Mutating an antibody against a Methylotenera response regulator

The target is a two-component system response regulator from Methylotenera, possibly a single domain of it: MACKLLIVDDNPEVCNLLKLTLAGDAYELKEVSNGVDALNAIKAWRPNIVLLDIMMPGEMNGFQVCKAVKNDPYLKHTYIALLTGKGQVKDIHQGADVGADTYLIKPFSPMVLKTLLARLTQDINFKLF

The starting antibody Fv, with its heavy (H:) and light (L:) chains each numbered sequentially: VH: EVQLVESGGGLVQPGGSLRLSCAASGFTLSDYIMHWVRQAPGKGLEWVASIDTYNDLIYYADSVKGRFTISADTSKNTAYLQMNSLRAEDTAVYYCARTPSLPKDGGLGGLDYWGQGTLVTVSS VL: DIQMTQSPSSLSASVGDRVTITCRASQSISFFLAWYQQKPGKAPKLLIYSASSLQSGVPSRFSGSRSGTDFTLTISSLQPEDFATYYCQQTNFMRPPWTFGQGTKVEIK

Modelled complex:
């Protein structure tokens, strides 16, 4: 059973890097480049895991998307990893306040990303029923 | 060889102050998050404070906020816990311990090396 | 704050028994949980980190698992040196305080 993973980043180079990094793994991948499209994709496609960039231009940033997902009783089980540059105390605490499951600081190695996703996928795939 | 050696414990009256030291060897302090964890006699482990000198991050348990100050001197490879306004419930063995700094997967990992502990007794 | 509830608070077991200790987080912490062993008069020793990763030098009879917010430490065949107190700790970097469970004492039967 393929794990559905949504990539959300307005930088096409980051999206391409993430797709190439994960291409050999058993993920069904989709990508969007803004917060409004991310929330719509989460509602319609119901991904298991979302890699969510914080700093996106437009109507919704990554914190706002995460808050909307985690406040929705039908979506709150979605695993959300927030992506950002070198961490600051404000970004870390705001991520926790909006319910994010984990926090990745860019740039991150392919090994770190694959290790995290393997752990999250194991969690999802080994749930009974 | 990684070692952490705590010192500075002792007997102190309520309202008094002590400064604990955690001398590190075998690793560079700024590559790790340093933690203080205490254990009251016959009781479980309680996280107290943490410092990440690489990212300038400091954290305290609610039970010690405003009374305890964690710090580090990277030139001496030593972390400190300044404890003020001590109370009887602060009586415990105080351990220092480390985790790798900046696990990029959102977790601390675990406290892989611990010191031997130093006893603080707050009693009149 | 995230509460970590361990069960049981103590248990008696014989050498060779399979021992299971559980820890429940009051909120999601993902897989960020560590297990420690502590013998009287000694500092704790890390056994498991990130729910299921075995620390270097720890015997393979120790294992960890997760189901949602429920975490389990298993000792597949208890040895004489395993009589100790065991603690879990939530270790999610985003969610201080990084609290410990209250401990589980494993005693000889």
């Amino acid at each position: 059973m393929a794990c559905k993973l949504l990539i959300v980043d307005d930088n096409p180079e980051v999206c391409n890097l993430l797709k190439l990094t994960l291409a050999g793994d058993a993920y069904e991948l989709k990508e969007v480049s803004n917060g409004v499209d991310a929330l719509n994709a989460i509602k319609a496609w119901r991904p298991n895991i979302v890699l969510l960039d914080i700093m996106m231009p437009g109507e919704m940033n990554g914190f706002q998307v995460c808050k909307a997902v985690k406040n929705d009783p039908y979506l709150k089980h979605t695993y959300i990893a927030l992506l950002t540059g070198k961490g600051q105390v404000k970004d870390i605490h705001q991520g926790a306040d909006v319910g994010a499951d984990t926090y990745l600081i860019k740039p991150f190695s392919p090994m770190v990303l694959k290790t995290l996703l393997a752990r999250l996928t194991q969690d999802i795939n080994f749930k009974l029923f | 060889e990684v070692q952490l050696v705590e010192s500075g414990g002792g007997l102190v009256q309520p309202g008094g102050s002590l400064r604990l030291s955690c001398a590190a060897s075998g690793f560079t302090l700024s590559d790790y998050i340093m933690h203080w964890v205490r254990q009251a006699p016959g009781k479980g482990l309680e996280w107290v404070a943490s410092i990440d000198t690489y990212n300038d991050l400091i954290y305290y348990a609610d039970s010690v906020k405003g009374r305890f100050t964690i710090s580090a001197d990277t030139s001496k490879n030593t972390a400190y816990l300044q404890m003020n306004s001590l109370r009887a419930e602060d009586t415990a063995v105080y351990y220092c311990a480390r985790t790798p700094s900046l696990p990029k997967d959102g977790g601390l990992g675990g406290l892989d090396y611990w010191g031997q502990g130093t006893l603080v007794t707050v009693s009149s | 704050d995230i509460q970590m509830t361990q069960s049981p608070s103590s248990l008696s077991a014989s050498v060779g028994d399979r021992v299971t200790i559980t820890c429940r987080a009051s909120q999601s912490i993902s897989f960020f949980l560590a297990w420690y062993q502590q013998k009287p008069g000694k500092a704790p020793k890390l056994l498991i980190y990130s729910a299921s990763s075995l620390q270097s030098g720890v015997p393979s009879r120790f294992s960890g698992s997760r189901s949602g917010t429920d975490f389990t430490l298993t000792i597949s065949s208890l040895q004489p040196e395993d009589f100790a107190t065991y603690y879990c700790q939530q270790t999610n970097f985003m969610r201080p305080p990084w609290t410990f469970g209250q401990g589980t004492k494993v005693e000889i039967k």

All structures here are computed, and every effect comes from comparing predictions rather than from measurement.

The first trial combines H:G106S with L:R95P, and predicted affinity is lower. In the starting design, H:G106 only grazes the target's T102 and Y103 (target residues carry no prefix), while L:R95 hydrogen bonds to the backbone of A100. Proline cannot donate that bond and restricts the shape of its loop. The mutant has no reliable modelled pose, though, so neither mutation can be singled out.

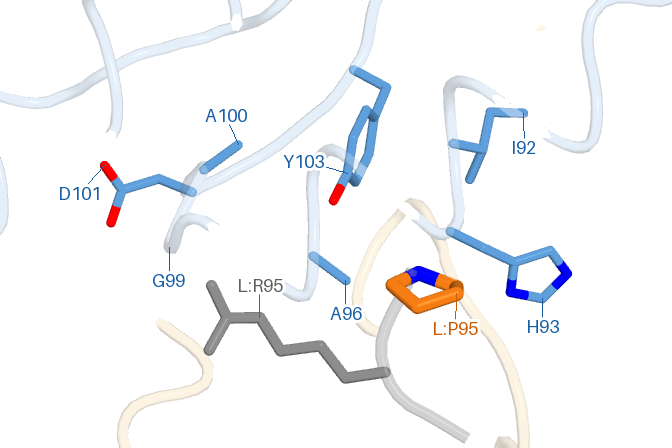
L:R95P near the target's A96, G99 and A100, with the old side chain in gray, the new one in orange and target residues in blue. Dashes in these pictures mark polar contacts in a single prediction; the text goes by what most predictions agree on, which may be fewer bonds.

Again from the starting design, L:F31D and L:F93L give a predicted loss. L:F31 lies against L116, R119 and L120 on a target helix, and L:F93 against I92. With no trustworthy pose for the mutant, the cause is uncertain, but a charged aspartate seems a poor replacement for a ring resting on leucines.

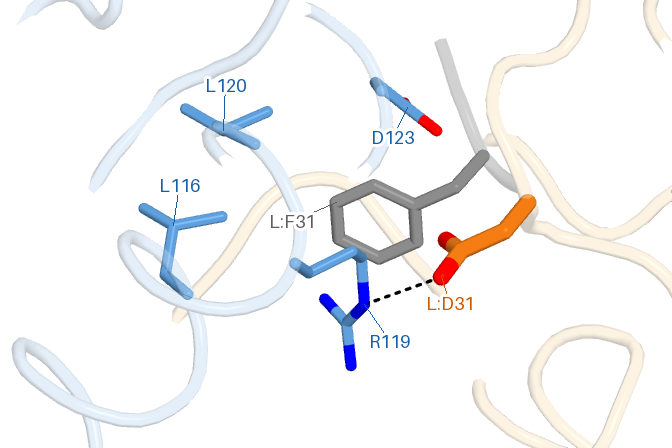
L:F31D beside the target's L116, R119, L120 and D123.

Next come H:Y54F and L:S53Y, and predicted affinity rises. H:Y54 had no consistent contact, whereas the phenylalanine, lacking the hydroxyl, settles against K86. L:Y53 keeps the serine's hydrogen bond to R119 and also lays its ring against that arginine. Either added contact could account for the gain, and the pair becomes the running best.

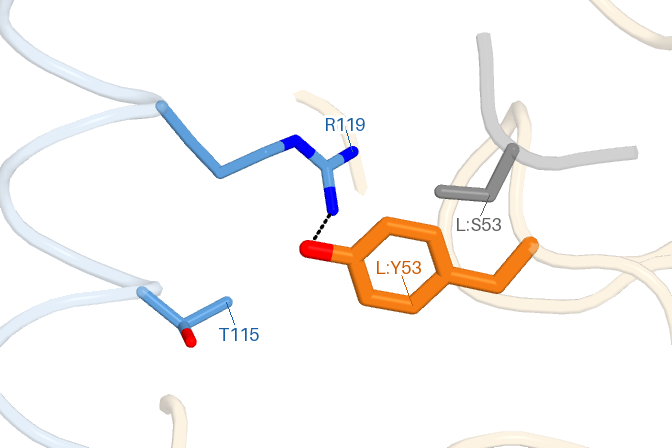
L:S53Y with the target's T115 and R119.

H:N55V, tried alone, lowers predicted affinity. Both asparagine and valine touch V89, but the antibody shifts on the target. H:D105 loses its backbone hydrogen bond to T102, L:F32 leaves that same residue, and L:F31 slides from L116 toward D123, while H:L108 picks up L116. A more hydrophobic side chain looks like a match for V89, yet the rearrangement may cost more than it offers.

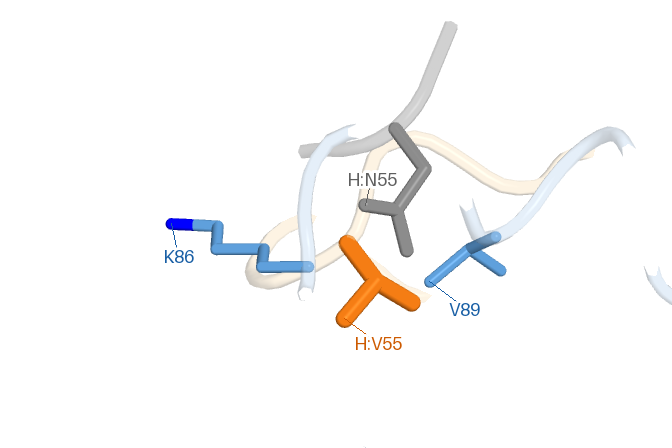
H:N55V near the target's K86 and V89.

H:L102K brings a large predicted loss. The leucine, in CDR-H3, makes only light contact with I105, and the lysine version cannot be placed with confidence. A plausible reading is that a positive charge is unwelcome beside this hydrophobic side chain, with the target's K86 also in the area.

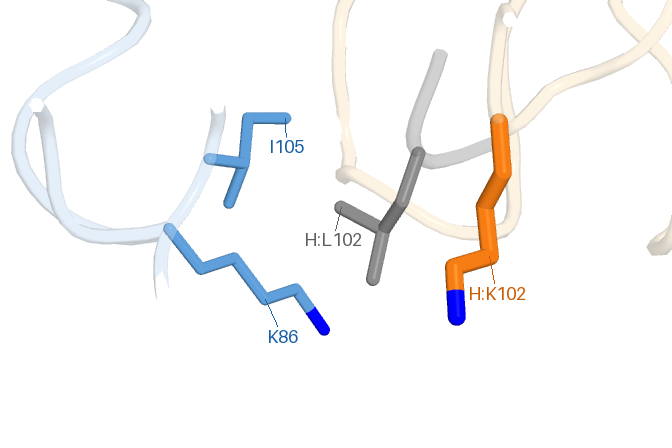
H:L102K with the target's K86 and I105.

The following trial pairs H:G106P with L:S30R, for a predicted gain. Proline packs against Y103, which glycine merely brushed, and may stiffen CDR-H3. L:S30 hardly reached D101, but the longer arginine forms a salt bridge with it, rests on Y79 and hydrogen bonds to the backbone of H77, despite the like charge of K70 close by. Elsewhere, H:L108 replaces L:F31 on L116 and L:Y53 bonds to Q122, while H:D105 and L:S50 lose backbone hydrogen bonds. Both mutations are carried forward, with their separate shares unknown.

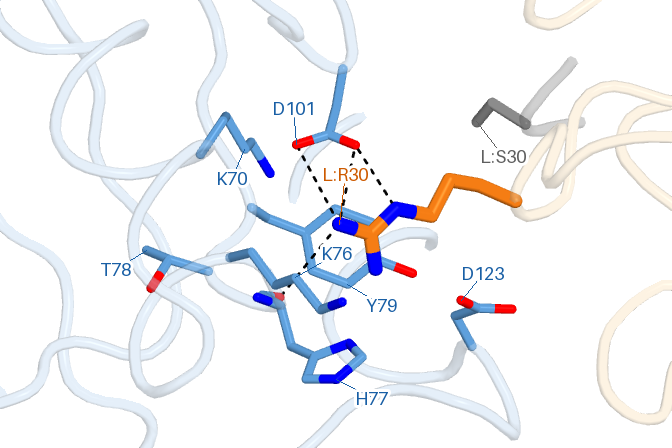
L:S30R among the target's K70, H77, Y79 and D101.

With H:L102Y, predicted affinity is higher. Where leucine skimmed Y103 and I105, tyrosine packs against I105 and V112 and hydrogen bonds to the backbone of I105, P107 and F108. H:P106 moves from Y103 onto T115 and L116, and L:S50 regains its bond to R119. Tyrosine probably suits this spot because it offers a ring to the hydrophobic side chains and a hydroxyl to the exposed backbone. It joins the running best.

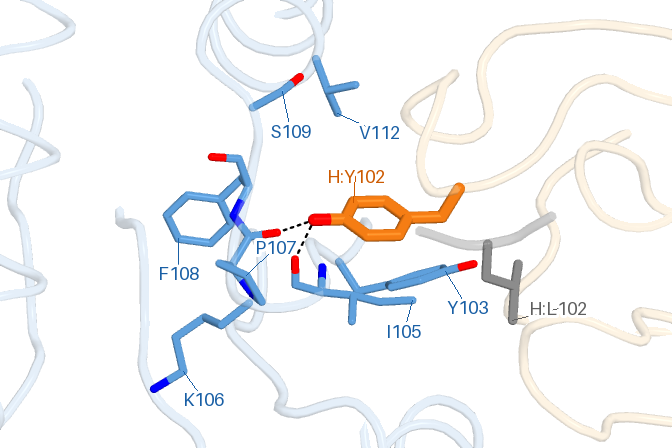
H:L102Y beside the target's I105, P107, F108 and V112.

Trying H:L108F together with L:R30Y leaves predicted affinity much lower. The phenylalanine keeps the leucine's contacts with T115 and R119 and adds L116. L:Y30 still touches Y79 and hydrogen bonds to D101, but the salt bridge and the bond to H77 are gone. H:Y59 also lets go of H93, and H:Y102 of P107. Losing the charge pair is a reasonable suspect, although the bulkier ring at H:108 could contribute.

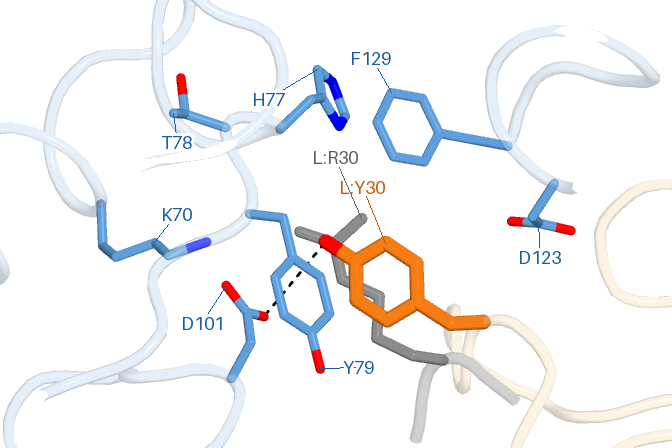
L:R30Y with the target's K70, H77, Y79 and D101.

H:P103H produces a predicted loss. The proline only just reaches S109 and V112, and the histidine only V112, so direct contacts explain little. However, neighboring H:Y102 loses its bond to the I105 backbone, and H:Y59 comes away from H93. The proline may matter mainly for holding the loop in shape.

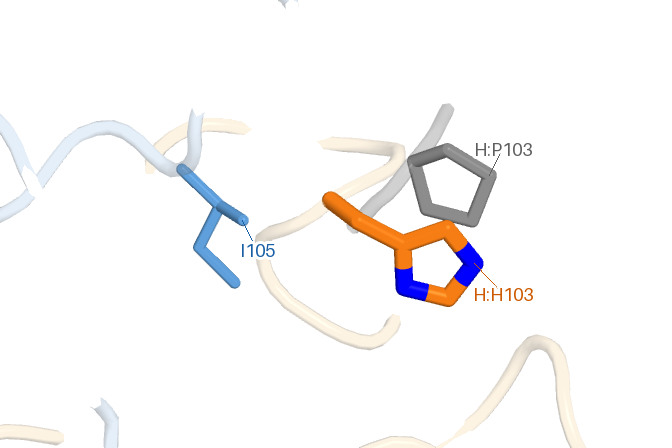
H:P103H near the target's I105.

For H:Y102W with L:R95G, the result is a large drop in predicted affinity. Tryptophan covers a broad hydrophobic patch of L104, I105, V112 and L116, but makes none of the tyrosine's backbone hydrogen bonds. Glycine gives up the arginine's hold on A96 and A100 and may loosen CDR-L3, where L:M94 loses its backbone bond to H93. Extra packing does not rescue this pair, and either mutation could be responsible.

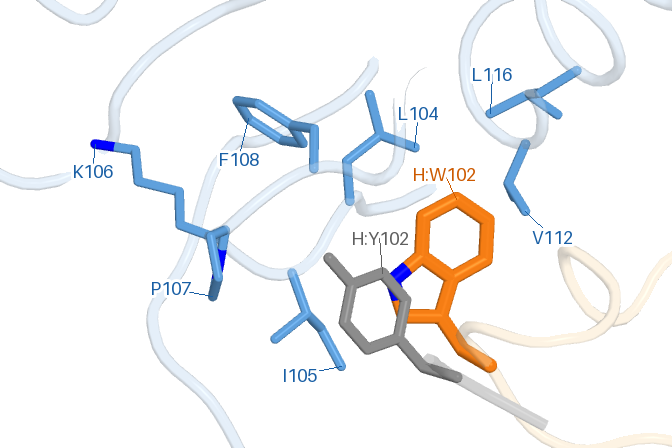
H:Y102W with the target's L104, I105, P107, F108, V112 and L116.

H:L57F and H:P106S also come out far lower in predicted affinity. The leucine sat on V89 and K90, and the phenylalanine reaches V89, I92 and Y103. Proline had been packed against V112, T115 and L116, whereas serine only grazes T102 and Y103. Leaving that largely hydrophobic helix face seems costly, though the effect of H:F57 cannot be separated out.

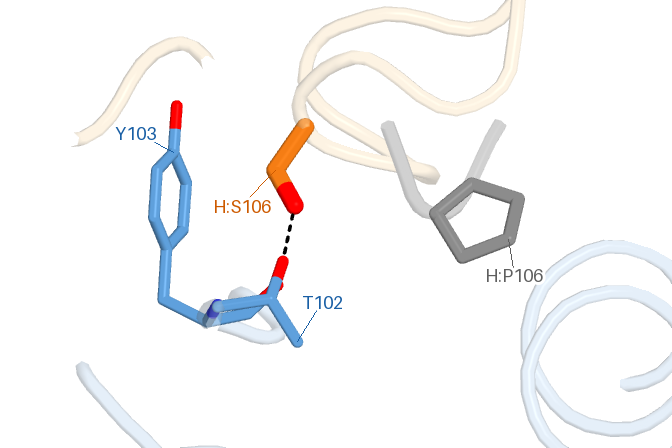
H:P106S near the target's T102 and Y103, with the old binder laid onto the new pose.

L:R95T leaves predicted affinity essentially unchanged. Threonine makes no lasting contact, so the packing on A96 and the bond to A100 disappear. Meanwhile H:F54 gains I105, and H:Y102 trades a backbone bond at P107 for one at Y103. The arginine's contacts appear dispensable, or at least easily offset, which suggests that their removal alone does not explain the earlier losses involving proline and glycine here. The running best keeps L:R95.

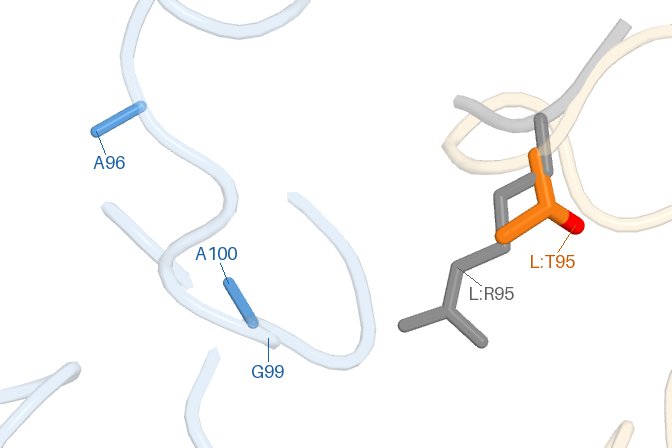
L:R95T beside the target's A96, G99 and A100.

The combination of H:P106G and L:R30I gives a large predicted loss. Glycine abandons V112, T115 and L116, and isoleucine touches Y79 and D101 without any salt bridge or hydrogen bond. The pose shifts, H:Y102 loses its bonds to I105 and P107, and H:L108 leaves R119. This supports the value of the proline and arginine as a pair without ranking them.

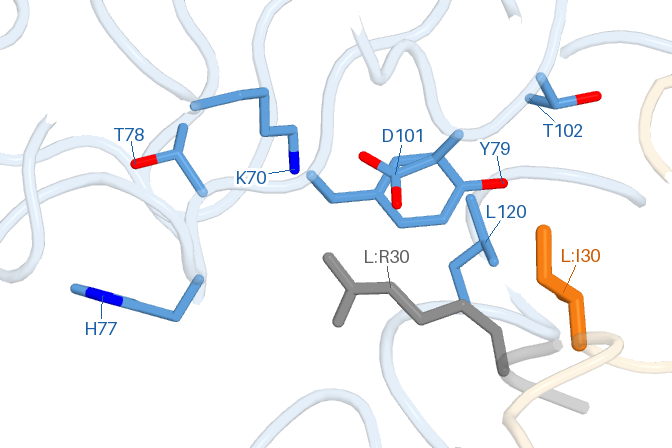
L:R30I with the target's K70, H77, Y79 and D101.

L:Y53D with L:N92W raises predicted affinity. Aspartate exchanges the tyrosine's packing on R119 and Q122, and its hydrogen bond to Q122, for a salt bridge with R119. L:N92 scarcely met D101, while tryptophan packs against it and hydrogen bonds to its backbone. H:N55 gains a bond to Y103 and H:L57 reaches I92, though hydrogen bonds to H93 are lost. Charge pairing and a closer fit at D101 may both help, and both mutations are kept.

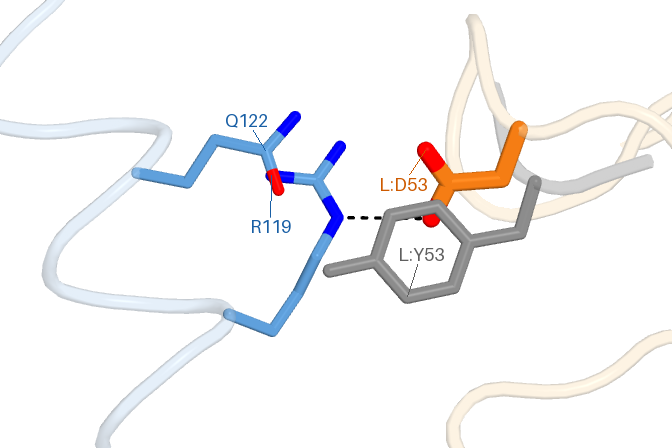
L:Y53D with the target's R119 and Q122.

L:S50T makes no appreciable difference to predicted affinity. Threonine preserves the backbone hydrogen bond to R119 and adds a further bond to that residue. R119 is already paired with L:D53, so another polar partner may be worth little. Serine stays.

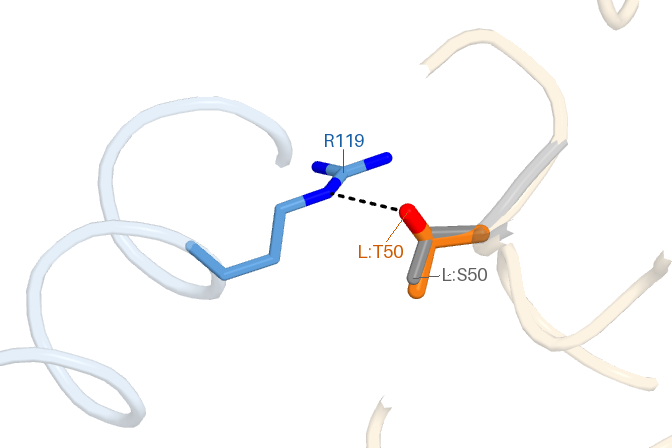
L:S50T next to the target's R119.

After L:S52G and L:W92Y, predicted affinity falls sharply. L:S52 was only marginally in touch with R119 and Q122, and glycine still grazes R119. Tyrosine packs on D101 as tryptophan did, but hydrogen bonds to its side chain instead of its backbone. These modest changes do not readily explain so large a loss, which could reflect the smaller ring, a more flexible CDR-L2 or both.

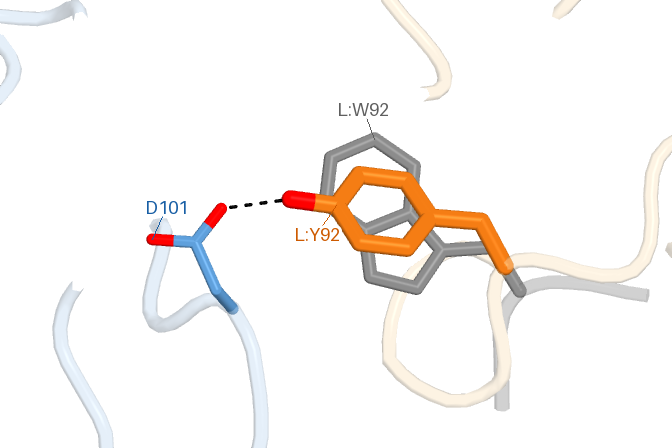
L:W92Y beside the target's D101.

The best design overall carries H:Y54F, H:L102Y, H:G106P, L:S30R, L:S53D and L:N92W. Its predicted affinity is far higher than that of the start, and its interface is modelled with confidence.

Its sequence is: VH: EVQLVESGGGLVQPGGSLRLSCAASGFTLSDYIMHWVRQAPGKGLEWVASIDTFNDLIYYADSVKGRFTISADTSKNTAYLQMNSLRAEDTAVYYCARTPSYPKDPGLGGLDYWGQGTLVTVSS VL: DIQMTQSPSSLSASVGDRVTITCRASQSIRFFLAWYQQKPGKAPKLLIYSASDLQSGVPSRFSGSRSGTDFTLTISSLQPEDFATYYCQQTWFMRPPWTFGQGTKVEIK

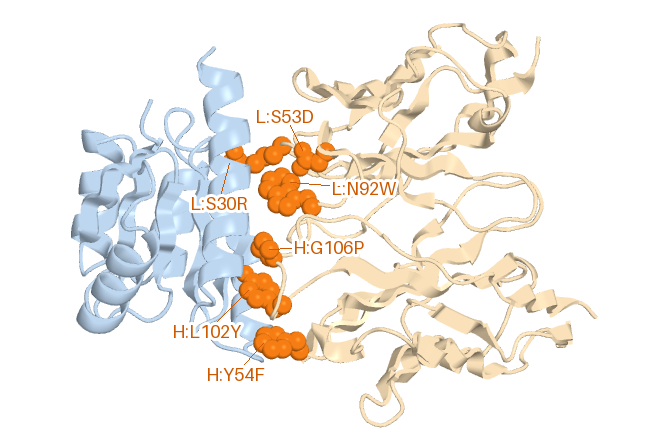
The whole final complex, with the target in pale blue, the antibody in pale orange and side chains that differ from the start as orange spheres.

For this target, the predictions favor hydrophobic packing bordered by matched charges. Around Y103, I105 and V112, they prefer tyrosine at H:102, a ring that can also bond to backbone, and this is the only gain traced to a single mutation. The helix running from V112 to L120 takes nonpolar side chains at H:P106, H:L108 and L:F31. H:F54 covers K86 and I105, H:L57 covers V89 and I92, and L:F93 and L:M94 meet the stretch from G95 to Y103.

Among the charged sites, the favored arrangement has arginine at L:30 and tryptophan at L:92 on D101, aspartate at L:53 opposite R119, and the framework residue L:R66 paired with D123. L:95 and L:50 each tolerate threonine without a predicted benefit.

The clearest things to avoid are lysine at H:102, valine at H:55 and histidine in place of H:P103, each unfavorable on its own. Evidence from paired mutations also argues against removing the charge at L:30, replacing H:P106 with serine or glycine, putting aspartate at L:31, or swapping the rings at H:102 and L:92 for other aromatics that miss their hydrogen bonds to the target's backbone.